A phenylalanine on a helix stands out at this site on the target, eukaryotic small nuclear ribonucleoprotein E. Beside it lie strands with hydrophobic side chains and accessible backbone, leading into a pair of acidic residues.

Target sequence: MSGRSQRVMVQPINIIFKHLQSKSKVQIWLYDNVSTRMEGVIIGFDEFMNVVLDSAVEVGIKGEPSRVELGRILLKGDNITLIQPVSA

Starting nanobody sequence: EVQLVESGGGVVQPGGSLRLSCAASGFTIGSRFMYWYRQAAGIERELIATILTSGEALYVDSVKGRFTISRDNSENTMYLQMNSLRAEDTGLYYCARLGGSNVDPFYWGQGTLVTVSS

Backbone model:
């Protein structure tokens, strides 16, 4: 059942640009996947809030810790619920 | 077919100015967020500026006040005016747009070389 919640992530363009400029590692929460999060460095975004994540790692947050390196990926804006900085 | 072609690079003394151009084809340049990146030898490409569909421009701190991004929709061309150039501005300058492939999610041009040396 896709679309049960139509909530779109609300992040000002300036905040996304600040993460991109600082090259800080971020953690990205996914709309339909509460078992994992994405970590990486934002290197681009577009008018639909699609985000290019470099050095991306899929991080399991339930049960046994897991990390899967994904490299450079495009995350679709409609699947992003939250973008947070991660302390180095 | 989406293509981006940068031009206007060259050799300039510190404190000098250059204007770069990015000619776009295959799409309307004003319909997308557009970017300038640069790459110094041995370093990954870094963002320096973006121009939004509204025409608003955002700059990284290291170039703010010295660089101005603009576009001319009638020429389907984006520009980067670079003033007060410094040695650390030396590098290969690329314009870019998102929406490429899953392997490389950017469309890039070939780059134009800027060398700042005395």
């Amino acid at each position: 059942m896709s679309g049960r919640s139509q909530r779109v992530m609300v992040q000002p363009i300036n905040i996304i640009f600040k993460h991109l400029q600082s090259k800080s590692k971020v953690q990205i929460w996914l709309y339909d996947n509460v078992s994992t999060r994405m970590e990486g460095v934002i290197i681009g975004f577009d008018e639909f809030m699609n985000v290019v994540l470099d050095s991306a790692v899929e991080v399991g947050i339930k049960g046994e810790p897991s990390r899967v390196e994904l490299g450079r990926i495009l995350l679709k804006g409609d699947n992003i619920t939250l973008i947070q900085p991660v302390s180095a | 077919e989406v293509q981006l072609v940068e031009s206007g690079g060259g050799v300039v003394q510190p404190g000098g100015s250059l204007r770069l151009s990015c000619a776009a084809s295959g799409f309307t340049i004003g319909s997308r967020f557009m970017y300038w990146y640069r790459q110094a030898a041995g370093i990954e490409r870094e963002l320096i500026a973006t121009i939004l569909t509204s025409g608003e421009a955002l700059y990284v701190d290291s170039v703010k006040g010295r660089f101005t991004i603009s576009r001319d929709n009638s020429e389907n061309t984006m520009y980067l005016q670079m003033n007060s150039l410094r040695a650390e501005d030396t590098g290969l300058y690329y314009c870019a747009r998102l929406g490429g492939s899953n392997v490389d999610p950017f469309y890039w041009g070939q780059g134009t070389l800027v060398t700042v040396s005395s």

Numbering runs sequentially along each chain and follows no antibody scheme. At the start, the binder's CDR2 and nearby framework cover that phenylalanine, target Phe17. CDR1 meets target Asp46 and Glu47, and CDR3 lies across the strands around target Val52. All structures and effects described here come from computation, and none has been measured. Each variant is compared with the reference, the best design up to that point.

## Variant 1: Phe106Ile

Phe106Ile leaves predicted affinity about the same, and the starting design remains the reference. In CDR3, isoleucine keeps the ring's contacts with target Ile43 and Val52 but loses Gly44. Binder Leu98 gains target Asn50, and binder Asn102 reaches target Ile73 and the Leu74 backbone, which may compensate.

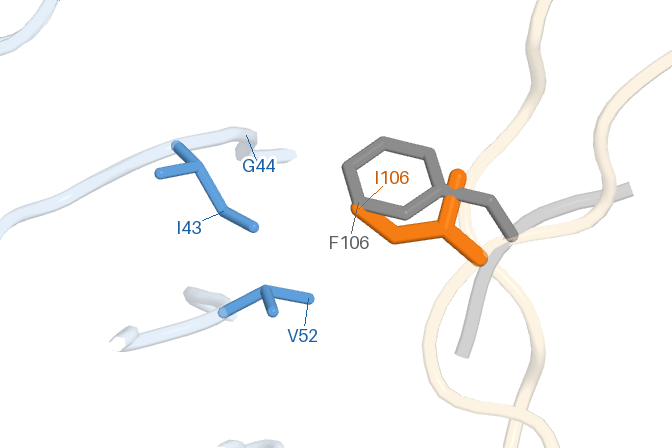
Phe106Ile is shown with the old side chain in gray, the new in orange, and target Ile43, Gly44 and Val52 in blue. The close-ups each come from a single predicted structure, whose polar contacts are dashed; a bond that most other predictions lack is treated as absent in the text.

## Variant 2: Thr50Met

With Thr50Met, predicted affinity rises, making this the new reference. Threonine at this CDR2 position rests against target Phe17, while methionine also reaches target Phe45. The longer, flexible, nonpolar chain probably fills space between the rings, outweighing a lost contact between binder Phe106 and target Gly44.

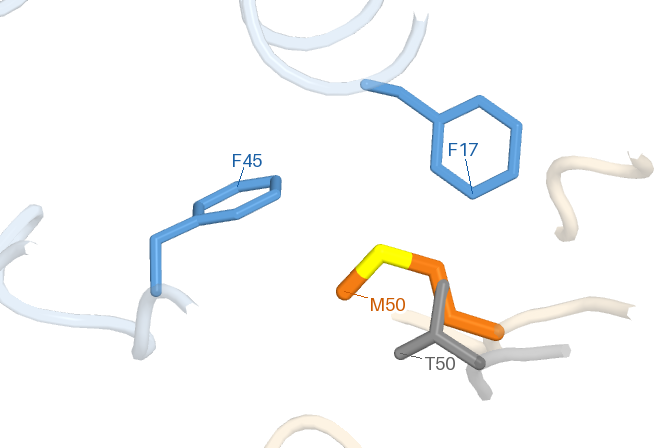
Thr50Met is shown with target Phe17 and Phe45.

## Variant 3: Phe33Lys

Phe33Lys is predicted to bind far worse and is dropped. In the reference, this CDR1 phenylalanine lies against target Phe45, Asp46 and Glu47, with a backbone hydrogen bond to Glu47. The lysine variant cannot be placed reliably on the target. Nearby acids apparently do not make a positive charge a substitute for the ring.

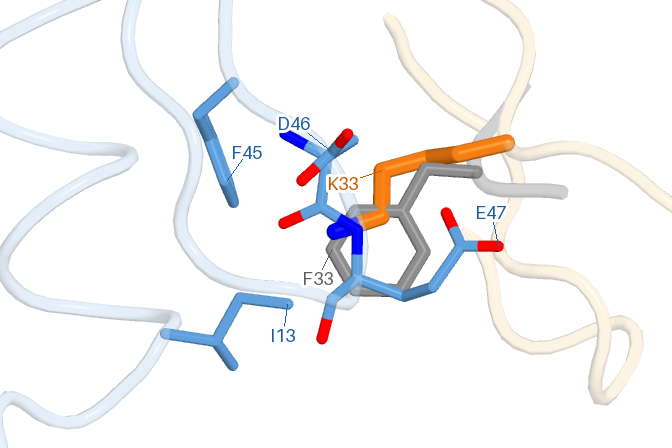
Phe33Lys appears with target Ile13, Phe45, Asp46 and Glu47.

## Variant 4: Phe33Val

Phe33Val comes out behind in the prediction and is not kept. Valine touches target Asp46 but gives up Phe45 and Glu47, including the hydrogen bond. Among other shifts, binder Arg32 loses its salt bridge to target Glu47, while binder Thr53 gains a hydrogen bond there. A small hydrophobic group seems unable to span this surface.

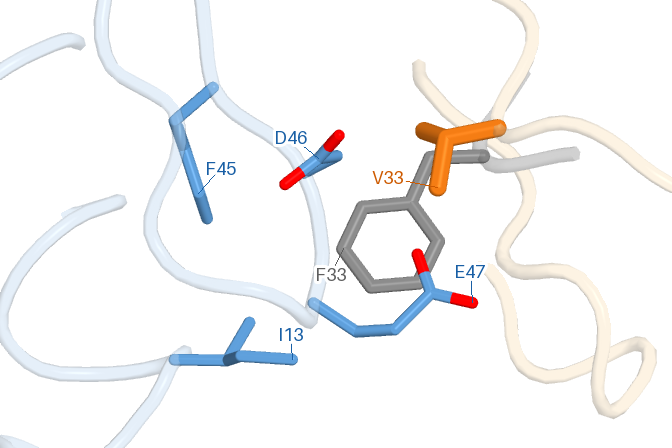
Phe33Val is drawn with target Ile13, Phe45, Asp46 and Glu47.

## Variant 5: Leu58Lys + Pro105Leu

The predicted effect of Leu58Lys + Pro105Leu is positive, and both edits are carried forward. In CDR2, lysine keeps leucine's contact with target Phe17, adds Ile13 and hydrogen-bonds to Asn14, as suits a long chain with a polar tip. In CDR3, leucine retains proline's contacts with target Val52 and Arg72 and trades Ile43 for Ile73 and Leu74. Binder Arg32 also gains a salt bridge to target Asp46, and binder Asn102 a hydrogen bond to the target Leu74 backbone. Neither edit can be credited alone.

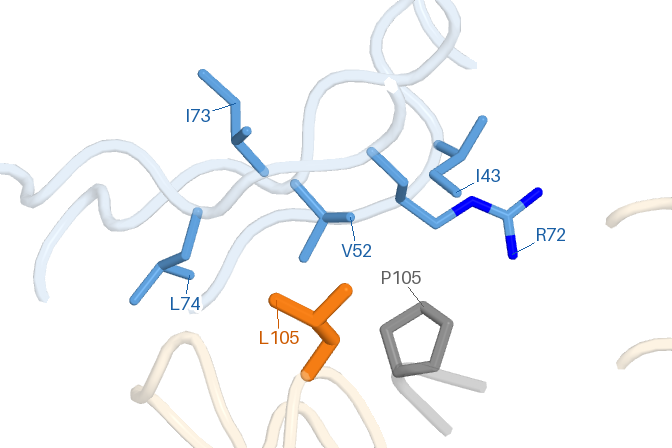
Pro105Leu is shown with target Ile43, Val52, Arg72, Ile73 and Leu74.

## Variant 6: Phe33Tyr + Phe106Gly

For Phe33Tyr + Phe106Gly, predicted affinity falls sharply, so the reference stands. Tyrosine preserves the contacts of binder Phe33, whereas glycine loses target Ile43, Gly44 and Val52. Binder Asn102 loses its hydrogen bond too. Uncovering the hydrophobic strand surface is the likelier cause, though a cost from tyrosine cannot be excluded.

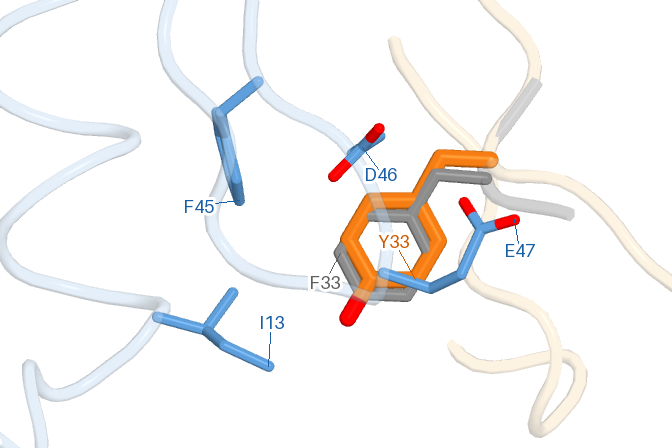
Phe33Tyr appears with target Ile13, Phe45, Asp46 and Glu47.

## Variant 7: Phe33Lys

Phe33Lys, now on the reference carrying Lys58 and Leu105, again comes out far behind in the prediction and is discarded. No trustworthy arrangement of the complex emerges. The gains elsewhere do not appear to replace the ring's packing against target Phe45, Asp46 and Glu47.

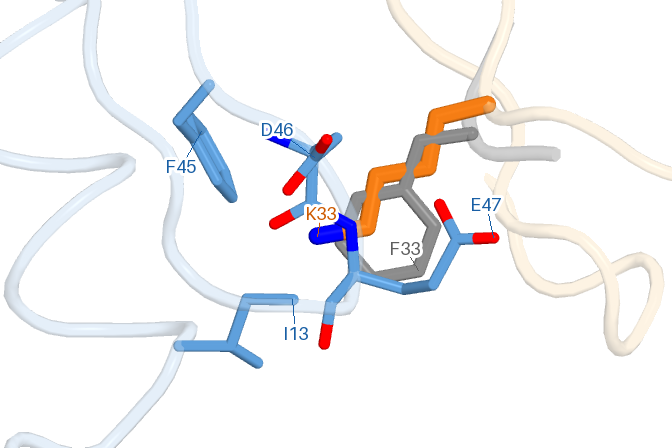
Phe33Lys is drawn with target Ile13, Phe45, Asp46 and Glu47.

## Variant 8: Arg32Lys + Phe106Ile

Arg32Lys + Phe106Ile is predicted to bind about as well as the reference, which stays. In CDR1, arginine forms salt bridges with target Asp46 and Glu47, and lysine keeps only the latter. Isoleucine again covers target Ile43 and Val52 without Gly44, while binder Leu105 loses target Val52. Conserving charge at one position and hydrophobic character at the other seems sufficient.

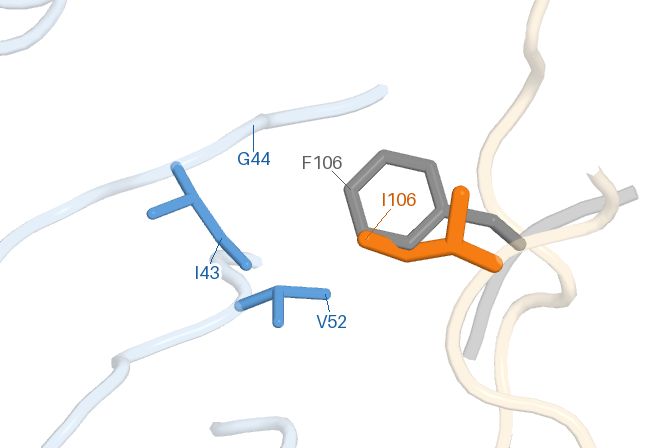
Phe106Ile is shown with target Ile43, Gly44 and Val52.

## Variant 9: Ser31Asp

Ser31Asp has a neutral predicted effect and is not adopted. Both serine and aspartate only graze target Glu47. This CDR1 position is probably too peripheral for the added negative charge to cause much repulsion.

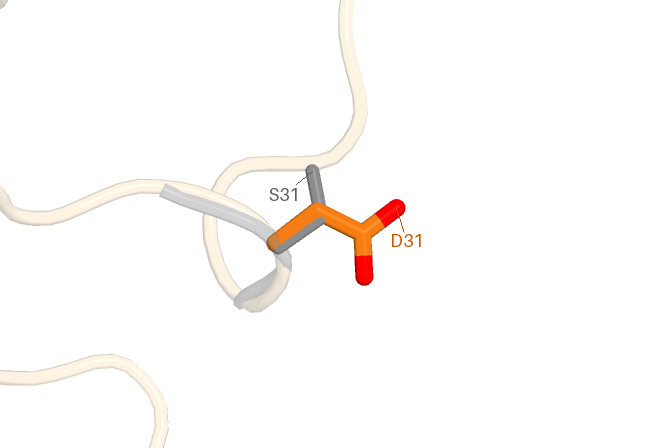
Ser31Asp is shown with no target residue close enough to draw.

## Variant 10: Lys58Leu + Phe106Trp

With Lys58Leu + Phe106Trp, predicted affinity is lower, and neither edit is kept. Leucine holds target Phe17 but loses Ile13 and the hydrogen bond to Asn14. Tryptophan touches target Gly44 while losing Ile43 and Val52, perhaps because its larger ring fits poorly. The links from binder Arg32 to target Asp46 and binder Asn102 to target Leu74 also disappear. Either edit, or both, could be responsible.

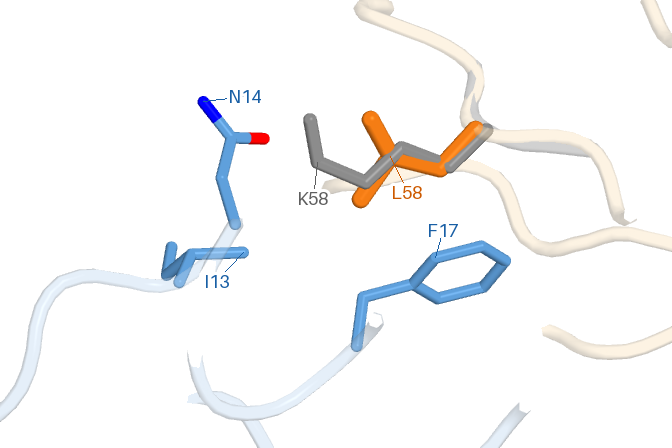
Lys58Leu appears with target Ile13, Asn14 and Phe17.

## Variant 11: Arg32Tyr

Arg32Tyr is predicted to bind worse, so arginine stays. The salt bridges to target Asp46 and Glu47 give way to a glancing contact with Glu47, and binder Asn102 loses its bond to target Leu74. The acidic pair likely needs a charged partner, which tyrosine cannot supply.

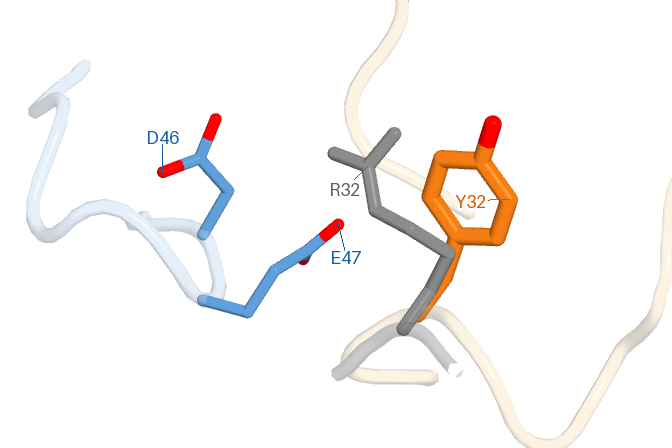
Arg32Tyr is drawn with target Asp46 and Glu47.

## Variant 12: Tyr35Ile

Tyr35Ile comes out ahead in the prediction and becomes the reference. The CDR1 tyrosine hydrogen-bonds to the backbone of target Phe45, a residue that isoleucine hardly reaches, so the local contacts do not explain the gain. Elsewhere, binder Glu46 forms a salt bridge with target Lys23, and binder Asp61 and Leu98 settle against target Gln21 and Asn50, respectively. The smaller side chain may let the nanobody seat differently.

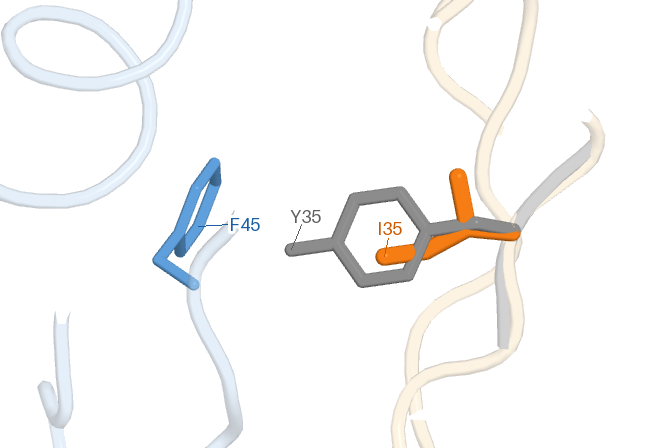
Tyr35Ile is shown with target Phe45, the old binder overlaid on the new pose.

## Variant 13: Phe33Arg + Leu52Tyr

Phe33Arg + Leu52Tyr has a strongly negative predicted effect and is set aside. In the reference, binder Phe33 contacts target Ile13, Phe45, Asp46 and Glu47, and Leu52 in CDR2 also leans on target Ile13. The variant has no dependable pose from which to read contacts. The result echoes Phe33Lys, but the share due to Leu52Tyr is unknown.

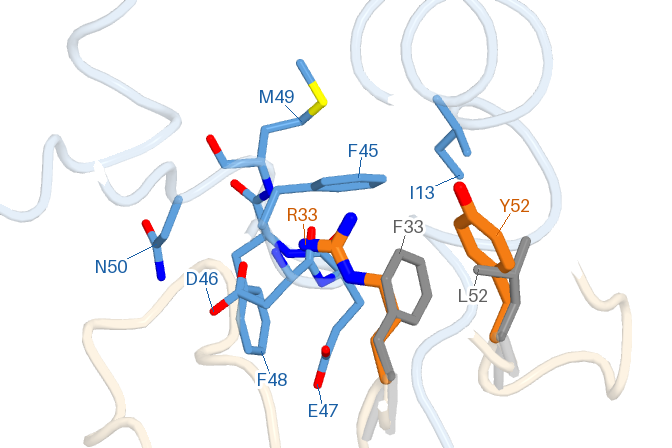
Phe33Arg + Leu52Tyr is overlaid on the earlier design's pose, with target Ile13 and Phe45 through Asn50.

## Variant 14: Arg32Asn

With Arg32Asn, predicted affinity is far lower, and the reference is unchanged. Asparagine is short and neutral, so it cannot reproduce the salt bridges to target Asp46 and Glu47. Their loss is a plausible cause, but the modelled complex is too uncertain to explain a drop steeper than with tyrosine.

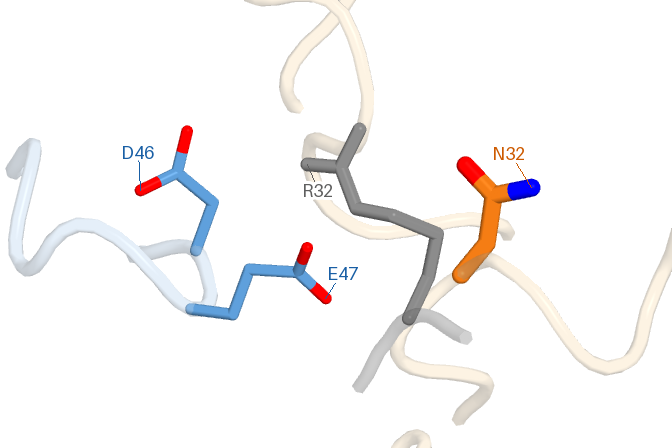
Arg32Asn appears with target Asp46 and Glu47.

## Variant 15: Ser54Arg + Gly100Ala

Ser54Arg + Gly100Ala comes out about level in the prediction and is not carried forward. Neither serine nor arginine at CDR2 position 54 makes lasting contact with the target. In CDR3, alanine keeps glycine's backbone hydrogen bond to target Lys76, which needs no particular side chain. New contacts from binder Thr53 to target Glu47 and binder Asn102 to target Ile73 bring no evident benefit.

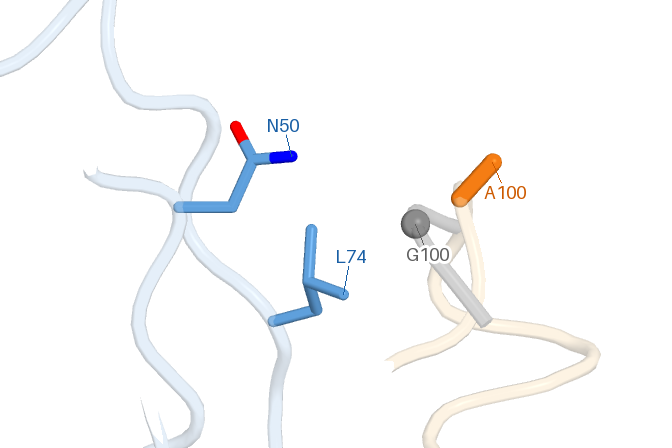
Gly100Ala is drawn with target Asn50 and Leu74.

## Variant 16: Tyr59Met

After Tyr59Met, predicted affinity holds steady, and the reference remains. Either side chain at this CDR2 position merely brushes target Phe17 and Gln21. Binder Val60 gains target Phe17 while binder Lys58 loses target Ile13, changes that may cancel.

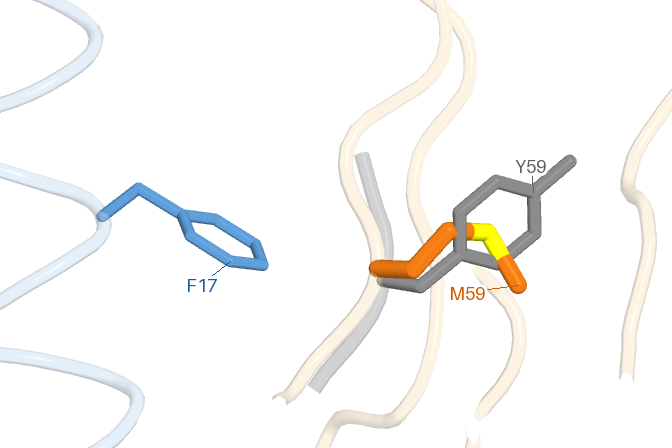
Tyr59Met is shown with target Phe17.

## Variant 17: Gly100Asp

Gly100Asp makes little difference to predicted affinity and is not retained. Glycine's backbone hydrogen bond to target Lys76 gives way to a marginal contact. No salt bridge appears despite the opposite charges, possibly because the aspartate stays exposed to solvent.

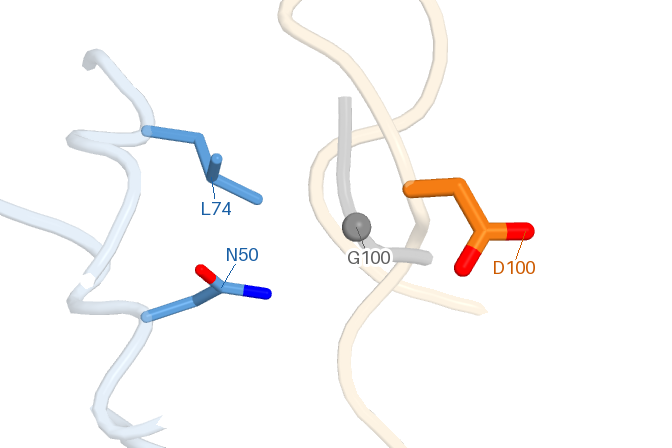
Gly100Asp appears with target Asn50 and Leu74.

## What the predictions favor

The best design carries Tyr35Ile + Thr50Met + Leu58Lys + Pro105Leu. It is predicted to bind far better than the start, and its interface is modelled with confidence.

Final sequence: EVQLVESGGGVVQPGGSLRLSCAASGFTIGSRFMIWYRQAAGIERELIAMILTSGEAKYVDSVKGRFTISRDNSENTMYLQMNSLRAEDTGLYYCARLGGSNVDLFYWGQGTLVTVSS

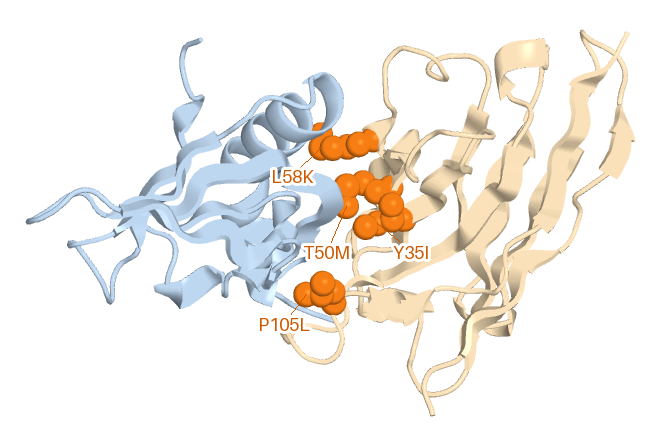
The final complex shows the target in pale blue, the binder in pale orange, and side chains that differ from the start as orange spheres.

Against the target's Phe45, Asp46 and Glu47, the predictions favor phenylalanine at binder position 33 and a long, positive side chain at 32. Lysine or valine at 33 and tyrosine or asparagine at 32 are best avoided, and arginine at 33 is suspect. Isoleucine is preferred to tyrosine at 35, despite the lost hydrogen bond.

Around target Phe17, the favored surface is largely nonpolar: binder Leu47 and Leu52 cover the helix, and Met50 bridges to target Phe45. Binder Lys58 on the helix and Leu105 near target Ile73 and Leu74 are supported as a pair. Over the target's strands, binder Tyr37 and Asn102 supply hydrogen bonds to the backbone, while Leu98 and position 106 supply hydrophobic packing. Phenylalanine or isoleucine suits 106, whereas glycine and tryptophan appear only in paired edits predicted to bind worse. Binder positions 31, 54, 59 and 100 tolerate the edits tried, but offer no predicted gain from them.